Designing a minibinder against a class II aldolase/adducin domain protein

The target was a class II aldolase/adducin N-terminal domain-containing protein from Methylothermaceae, possibly represented here by just one domain. The site was a largely helical surface bordered by loops.

Target sequence: MTSEGVIKFDLEYTPSPPSEWQGFPHLEAWRTIFFRLGLIGKDPNRYQGLSYGNISQRVGRKRFIISGTQTGGNASLGREHYCVIEKVALETGRVWAQGPIPPSSETLTHAAVYQASYQVNAVIHGHCPEIWQAADMMDYPQTPCSIEYGTPAMAKAVAALVIRRPFSGIIVMKGHRDGILSYANNIDNAGQLLVKTLAEVLAWEKAVMES

Starting binder, with 75 residues and four helices: MSEEDLEGMSDADAEEFMAELARELERKFGDDGIEAQIRRQFADPNFLRNYDDDDGDTLADIAADFLAFFRFVTS

The two are predicted to dock like this:
């Protein structure tokens, strides 16, 4: 399927200069960590060479900053690679955005997390085959396999899971190959949770191989 | 009920309206912690100050947004 990275929502995009939000250095630092770990990136042999992964931070009741479209392959992003989401109408799949670059194709999914819980202030989306394949064995929350990424249906499935775990969590996006969400009250906690989750899966794999 | 019906709602009425929606979510999802989570959120004195995108946001504005979200997730 060639829809990875394709925007599937109604986008009202206004080009504008980069945002000066205070959280940029810390958010980009965590994005860089996941780029180095391979959960955010670009691989010519995967997903038809399209980049994957995106990161966001809440900056207001309705507003969040999200990494821009097709930026996953860049080792380092500047403020010019981030987009401000002004509001999202989940029910109609409409997104109002401004900035120097259009937003990630996963914007509805990030918005669903933020709208499901005001306790959440950071969301990380990465691709991790190890966590994704382990979802049933580890009993991680997961979306139905029939639901495609970047759609209102995915946003609804994610929102339903976040309502039940409103402070932080991991979600395995079964309809989105290798897709993982990590969310928490700040970027440090969202990032630490994702790394810990990967370590748990890798430790389990090592234990199984030695048995 | 439309979002227009929520305009001008008192803080107390907005809080109770959101609590009613939260109880309906509890019934739908079988999770009895949702109402308590919603009430804790609005008891936080920093909540509106930290997330006010517009100096005029009220609990009625938040209730309207929560209603739209409720309709989305339960549709």
């Amino acid at each position: 399927m060639t829809s990875e990275g394709v925007i599937k929502f109604d986008l009202e995009y206004t080009p504008s200069p980069p945002s000066e939000w205070q959280g940029f250095p810390h958010l980009e630092a965590w994005r860089t960590i996941f780029f180095r770990l391979g959960l955010i990136g670009k691989d010519p042999n995967r997903y038809q060479g399209l980049s994957y992964g995106n990161i966001s931070q809440r900056v207001g009741r309705k507003r969040f900053i999200i990494s821009g479209t097709q930026t996953g392959g860049n080792a380092s992003l500047g403020r010019e690679h981030y987009c401000v989401i002004e509001k999202v109408a989940l029910e109609t799949g409409r997104v109002w955005a401004q900035g120097p670059i259009p937003p990630s194709s996963e914007t509805l999914t990030h918005a669903a997390v933020y709208q499901a819980s005001y306790q959440v202030n950071a969301v990380i989306h990465g691709h991790c085959p190890e966590i994704w394949q382990a979802a049933d064995m580890m009993d991680y929350p997961q979306t139905p396999c029939s639901i495609e990424y970047g759609t209102p249906a995915m946003a609804k499935a994610v929102a339903a899971l976040v309502i039940r775990r409103p402070f932080s969590g991991i979600i395995v996006m079964k309809g989105h190959r290798d897709g993982i969400l990590s969310y928490a009250n700040n970027i440090d906690n969202a990032g630490q949770l994702l790394v810990k989750t990967l370590a748990e899966v890798l430790a389990w794999e090592k234990a199984v191989m030695e048995s | 009920m439309s979002e227009e019906d929520l305009e001008g709602m008192s803080d107390a009425d907005a809080e109770e309206f959101m609590a009613e929606l939260a109880r309906e979510l509890e019934r739908k999802f079988g999770d009895d912690g949702i109402e308590a989570q919603i009430r804790r959120q609005f008891a936080d004195p920093n909540f509106l100050r930290n997330y006010d995108d517009d100096d005029g946001d009220t609990l009625a504005d938040i209730a309207a947004d929560f209603l739209a979200f409720f309709r989305f997730v339960t549709s």

All structures and outcomes were computed, not measured, so every statement about binding is a prediction from a modelled interface. Each trial was built on the best design so far and compared with it.

1. I34Y, in helix 2, was predicted to improve binding and was carried forward. Ile34 had packed against target Ile163. The tyrosine kept that contact, reached target Pro166 and hydrogen-bonded to the backbone of target Ala116. A ring tipped with a hydroxyl probably suited this spot because it could both cover nonpolar surface and satisfy a backbone group.

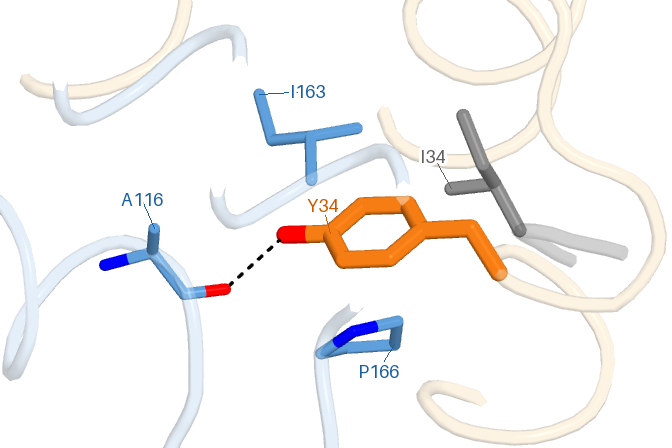
I34Y beside target Ala116, Ile163 and Pro166, with the old side chain gray, the new one orange and target residues blue. The close-ups each come from a single predicted structure, whose polar contacts are dashed; the discussion ignores those that don't recur across predictions.

2. Q41N and D53L left predicted binding about the same and were not kept. In helix 2, the shorter Asn41 still hydrogen-bonded to target Gln119 but no longer packed on target Tyr118. In a loop, Leu53 settled against target Arg61, which the aspartate had only grazed. The loss and gain may have cancelled.

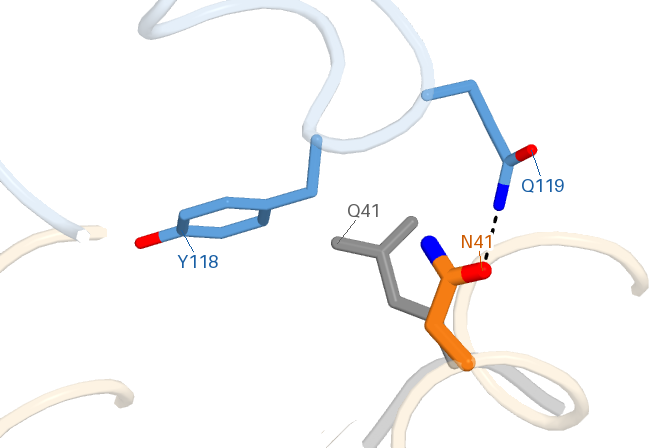
Q41N with target Tyr118 and Gln119.

3. Q37N, in helix 2, made no real difference to the modelled interaction and was set aside. The amide's hydrogen bond moved from target Ser117 to Gln119. Packing on target Gln119 and Phe167 remained, while that on Pro166 was lost. Either amide length seemed able to find a partner.

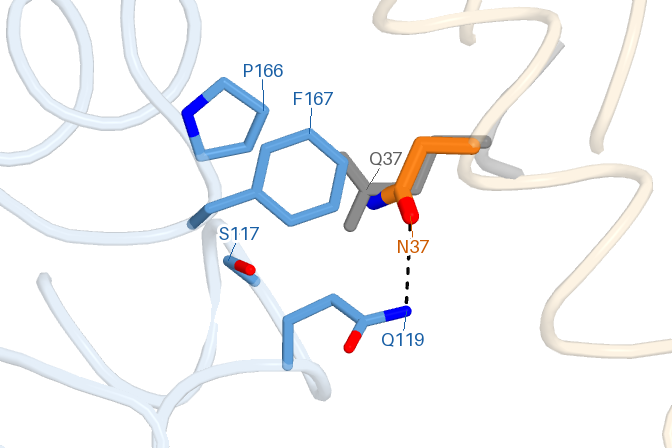
Q37N among target Ser117, Gln119, Pro166 and Phe167.

4. For F47N, D65P and V73A, the predicted effect was strongly negative, and they were dropped. No reliable pose emerged. Phe47 in helix 3 had packed on target Tyr118. In helix 4, Asp65 had formed a salt bridge with target Arg61, and Val73 had covered target Ala159, Ala160 and Ile163. Lost nonpolar bulk, lost charge or a helix-disrupting proline could each have contributed.

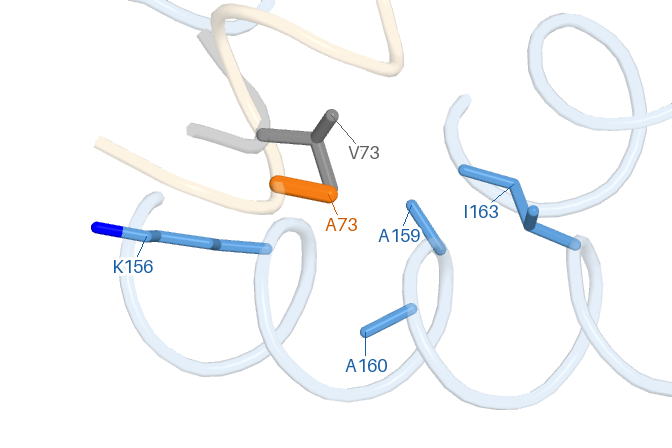
V73A near target Lys156, Ala159, Ala160 and Ile163.

5. With F29H, I62L and A68R, the modelled interaction got weaker, so the best design so far stood. In helix 1, His29 packed on target Ala160, Ile163 and Arg164 but lacked the phenylalanine's backbone hydrogen bond to Arg164. In helix 4, Leu62 still touched target Arg61, Arg68 made a faint new approach to target Glu91, and the unchanged Val73 lost target Ala159. A more polar ring may have suited the nonpolar patch less well, though no swap was isolated.

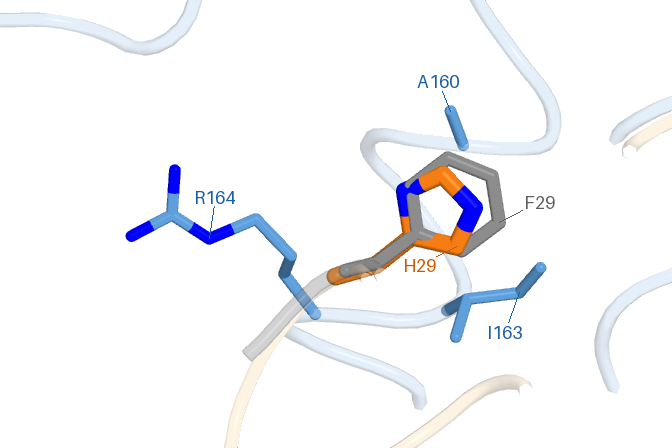
F29H with target Ala160, Ile163 and Arg164.

6. F29V, F69Y and F72Y were predicted to impair binding severely and were discarded. The variant could not be placed with confidence. Besides Phe29's contacts, the swaps put two helix 4 rings at stake: Phe69 had lain on target Gln115, Ala116, Ala159 and Ile163, and Phe72 on target Leu90, Glu91, Pro152, Ala155 and Lys156. Valine may have covered too little, or the added hydroxyls may have lacked room or partners.

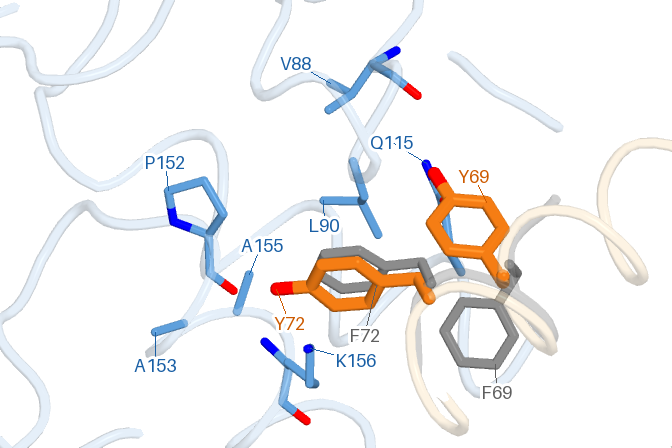
F72Y and F69Y laid onto the earlier design's pose, near target Leu90, Gln115, Pro152, Ala155 and Lys156.

7. L25E and D57Y made the modelled interaction much weaker and were not retained. There was no dependable pose to inspect. Leu25 in helix 1 had packed on target Ile163, and loop residue Asp57 had formed a salt bridge with target Arg61. Putting a charge by nonpolar surface and removing one beside arginine were both plausible costs.

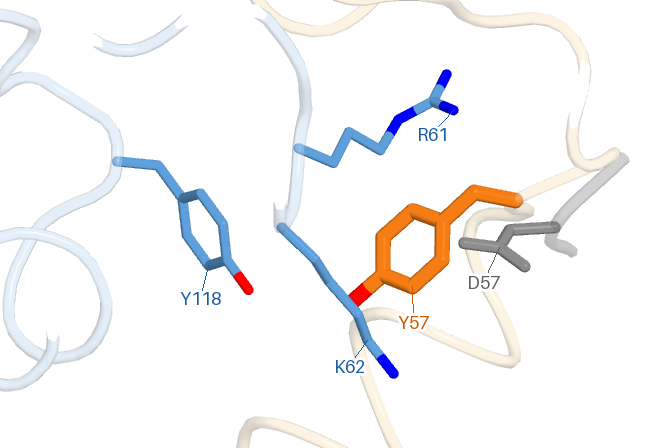
D57Y near target Arg61, Lys62 and Tyr118.

8. The predicted effect of L25D and D55L was also strongly negative, and neither was kept. Again the pose was uncertain. Loop residue Asp55 had only brushed target Lys62, so it had little contact to lose. The two variants with an acid at binder position 25 hinted that target Ile163 needed a nonpolar neighbour, but each included a second swap.

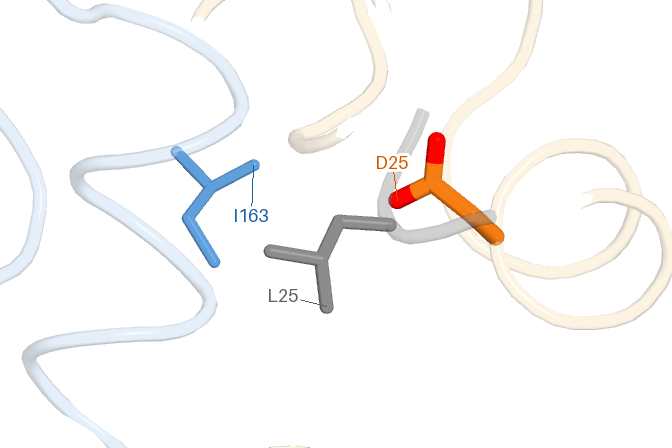
L25D beside target Ile163.

9. D31S and Y51F, both in loops, strengthened the modelled interaction and joined the best design so far. Asp31 had rested on target Arg164, whereas the smaller Ser31 packed on target Ile163 and hydrogen-bonded to its backbone. Phe51 kept the tyrosine's contact with target Arg61 and traded Arg58 and Gly60 for Tyr118. The new hydrogen bond, the ring-to-ring packing or both may have helped.

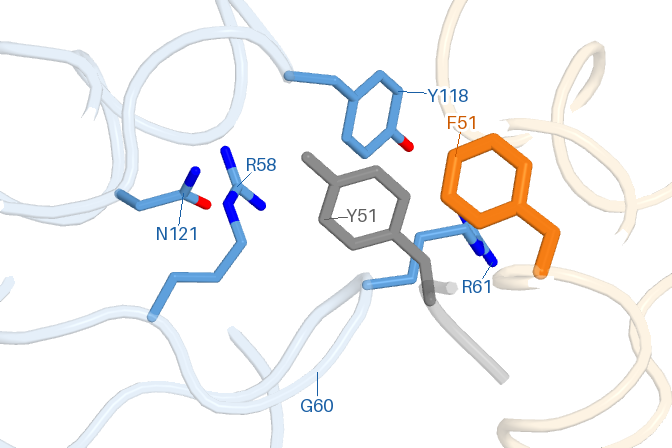
Y51F among target Arg58, Gly60, Arg61, Tyr118 and Asn121.

10. F51A, F69W and F72L were predicted to impair binding greatly and were abandoned. No trustworthy pose was found. Alanine removed the ring that had touched target Arg61 and Tyr118. On helix 4, tryptophan may have crowded target Ala116 and Ala159, while leucine may have underfilled the space by target Leu90 and Pro152. These possibilities could not be separated.

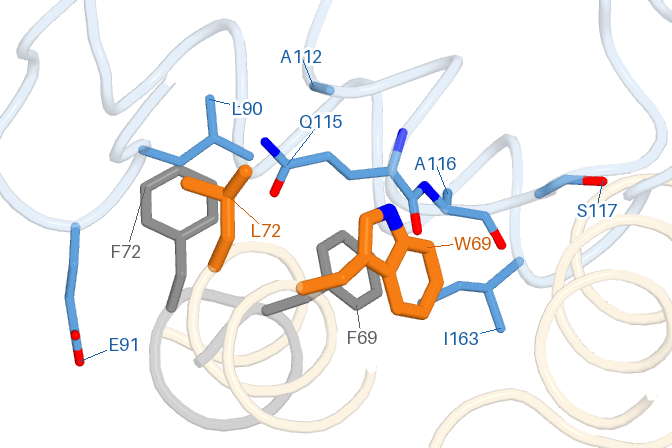
F72L and F69W laid onto the earlier design's pose, near target Leu90, Glu91, Gln115, Ala116 and Ile163.

11. Q41L, N50A and I62V had an essentially neutral predicted effect and were not adopted. Leu41 still packed on target Tyr118 but could not hydrogen-bond to target Gln119. Position 50 in helix 3 had no lasting contact either way, and Val62 still reached target Arg61. Elsewhere, binder Gln37 gained a hydrogen bond to target Ser117, Asp54 lost one to the backbone of target Arg61, and Phe51 exchanged target Tyr118 for Arg58, perhaps evening things out.

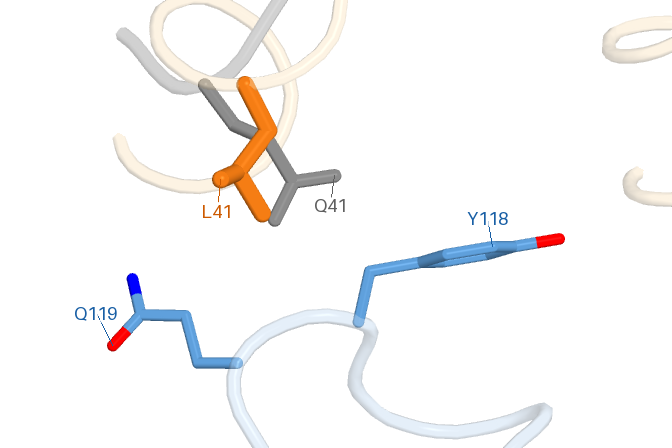
Q41L with target Tyr118 and Gln119.

12. After F42Y, in helix 2, predicted binding was about unchanged, and phenylalanine stayed. The tyrosine only skimmed target Tyr118, where Phe42 had packed. Binder Asp54 lost its hydrogen bond to target Arg61, but Phe51 and Asp53 gained packing on target Gly60, which may have compensated.

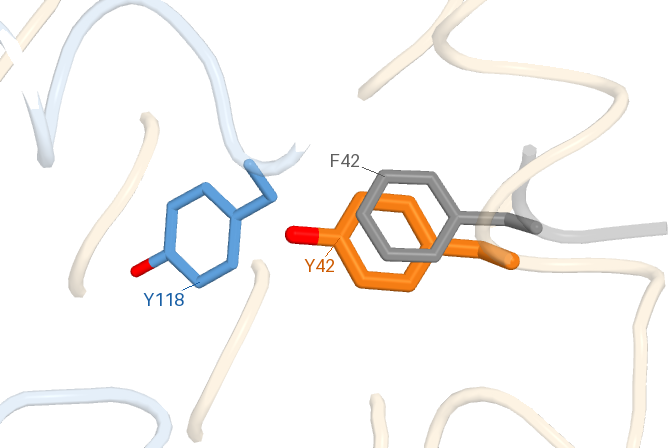
F42Y beside target Tyr118.

13. The predicted effect of G33V, Q37N and I62V was positive, and all were carried forward. Loop residue Gly33 had made no consistent contact, but valine supplied a nonpolar side chain that packed on target Pro166 and Phe167. Asn37 added a hydrogen bond to target Gln119, and Val62 stayed on target Arg61. The latter two swaps had appeared in neutral trials, making the new packing a plausible explanation, but G33V was never tested alone.

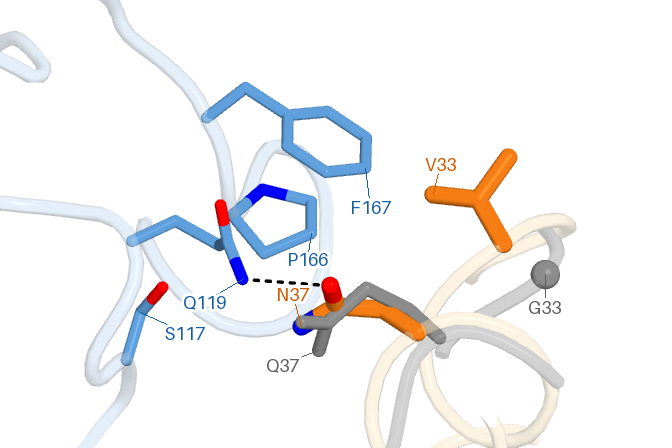
Q37N and G33V among target Ser117, Gln119, Pro166 and Phe167.

14. With L25A, V33I and D65N, the modelled interaction got far weaker, and the swaps were dropped. Ala25 no longer reached target Ile163, and the uncharged Asn65 lost the salt bridge to target Arg61. Ile33 sat on target Ile163 instead of Pro166 and Phe167. Binder Tyr34 also lost its hydrogen bond and its hold on Ile163, and Phe29 left target Ala160, suggesting that the binder had shifted.

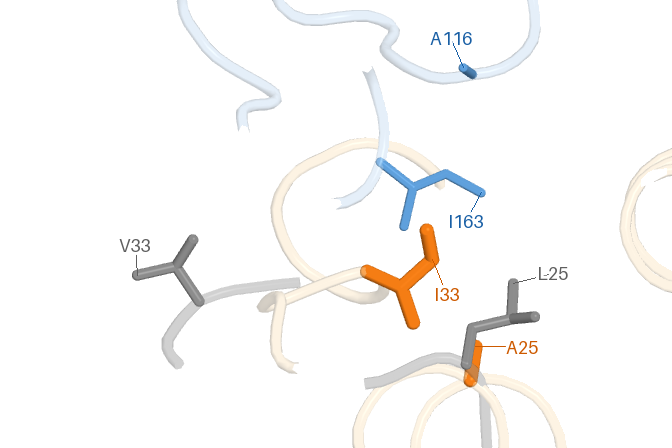
V33I and L25A near target Ala116 and Ile163, with the old binder laid onto the new pose.

15. Y34R and V73L were predicted to impair binding sharply and were not kept. Arg34 held none of the tyrosine's contacts with target Ala116, Ile163 and Pro166, and binder Asn37 and Gln41 lost their hydrogen bonds to target Gln119. Leu73 touched the same residues as valine. This pointed to a flexible, charged side chain fitting poorly at position 34, although the leucine's extra bulk could also have mattered.

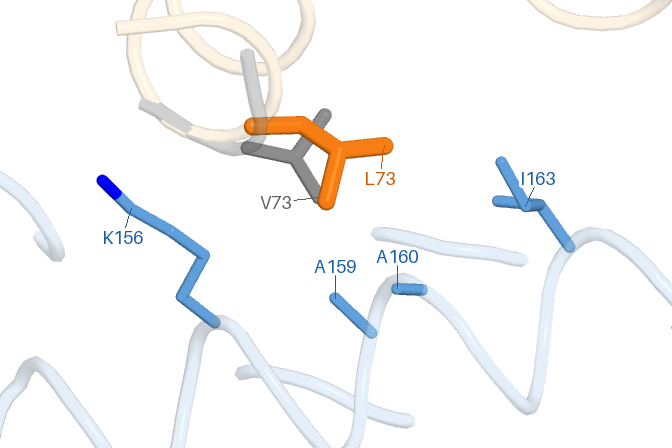
V73L near target Lys156, Ala159, Ala160 and Ile163.

16. V33I alone left the modelled interaction about as strong as before, and valine was retained. Isoleucine packed on the same target Pro166 and Phe167, while binder Asn37 lost touch with target Gln119. Either branched side chain appeared to fit, so the decline in trial 14 probably involved L25A, D65N or both.

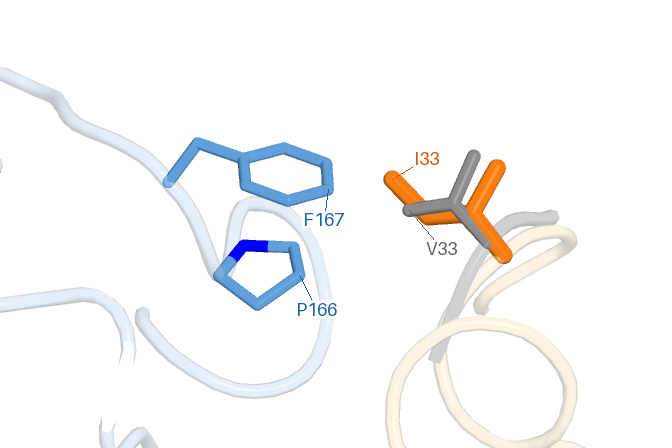
V33I with target Pro166 and Phe167.

The best design overall came from trial 13 and carried D31S, G33V, I34Y, Q37N, Y51F and I62V. It was predicted to bind far better than the start, with a confidently modelled interface.

Final sequence: MSEEDLEGMSDADAEEFMAELARELERKFGSDVYEANIRRQFADPNFLRNFDDDDGDTLADVAADFLAFFRFVTS

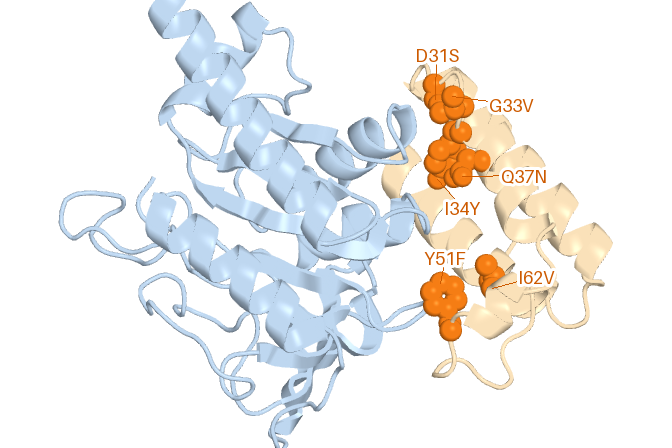
The whole final complex, with the target pale blue, the binder pale orange and side chains that differ from the start as orange spheres.

The predictions favored nonpolar cover of target Ala159, Ala160 and Ile163, supplied by binder Leu25, Phe29, Phe69 and Val73, with Phe72 extending toward target Leu90 and Pro152. Next to this patch, they favored tyrosine at binder position 34, the only gain traced to a single swap. The best design also had serine at 31 bonding to the target backbone and a branched nonpolar residue at 33 on target Pro166 and Phe167. Across the site, binder Phe47 and Phe51 packed on target Tyr118, and Asp57 and Asp65 paired with target Arg61. Binder positions 37, 41, 42 and 62 tolerated the modest changes tried.

The predictions disfavored variants that put charge at binder position 25 or 34, shrank the nonpolar side chains around target Ile163, altered Phe69 and Phe72, or removed an acid paired with target Arg61. Those swaps all came in combinations, so their individual costs remained uncertain.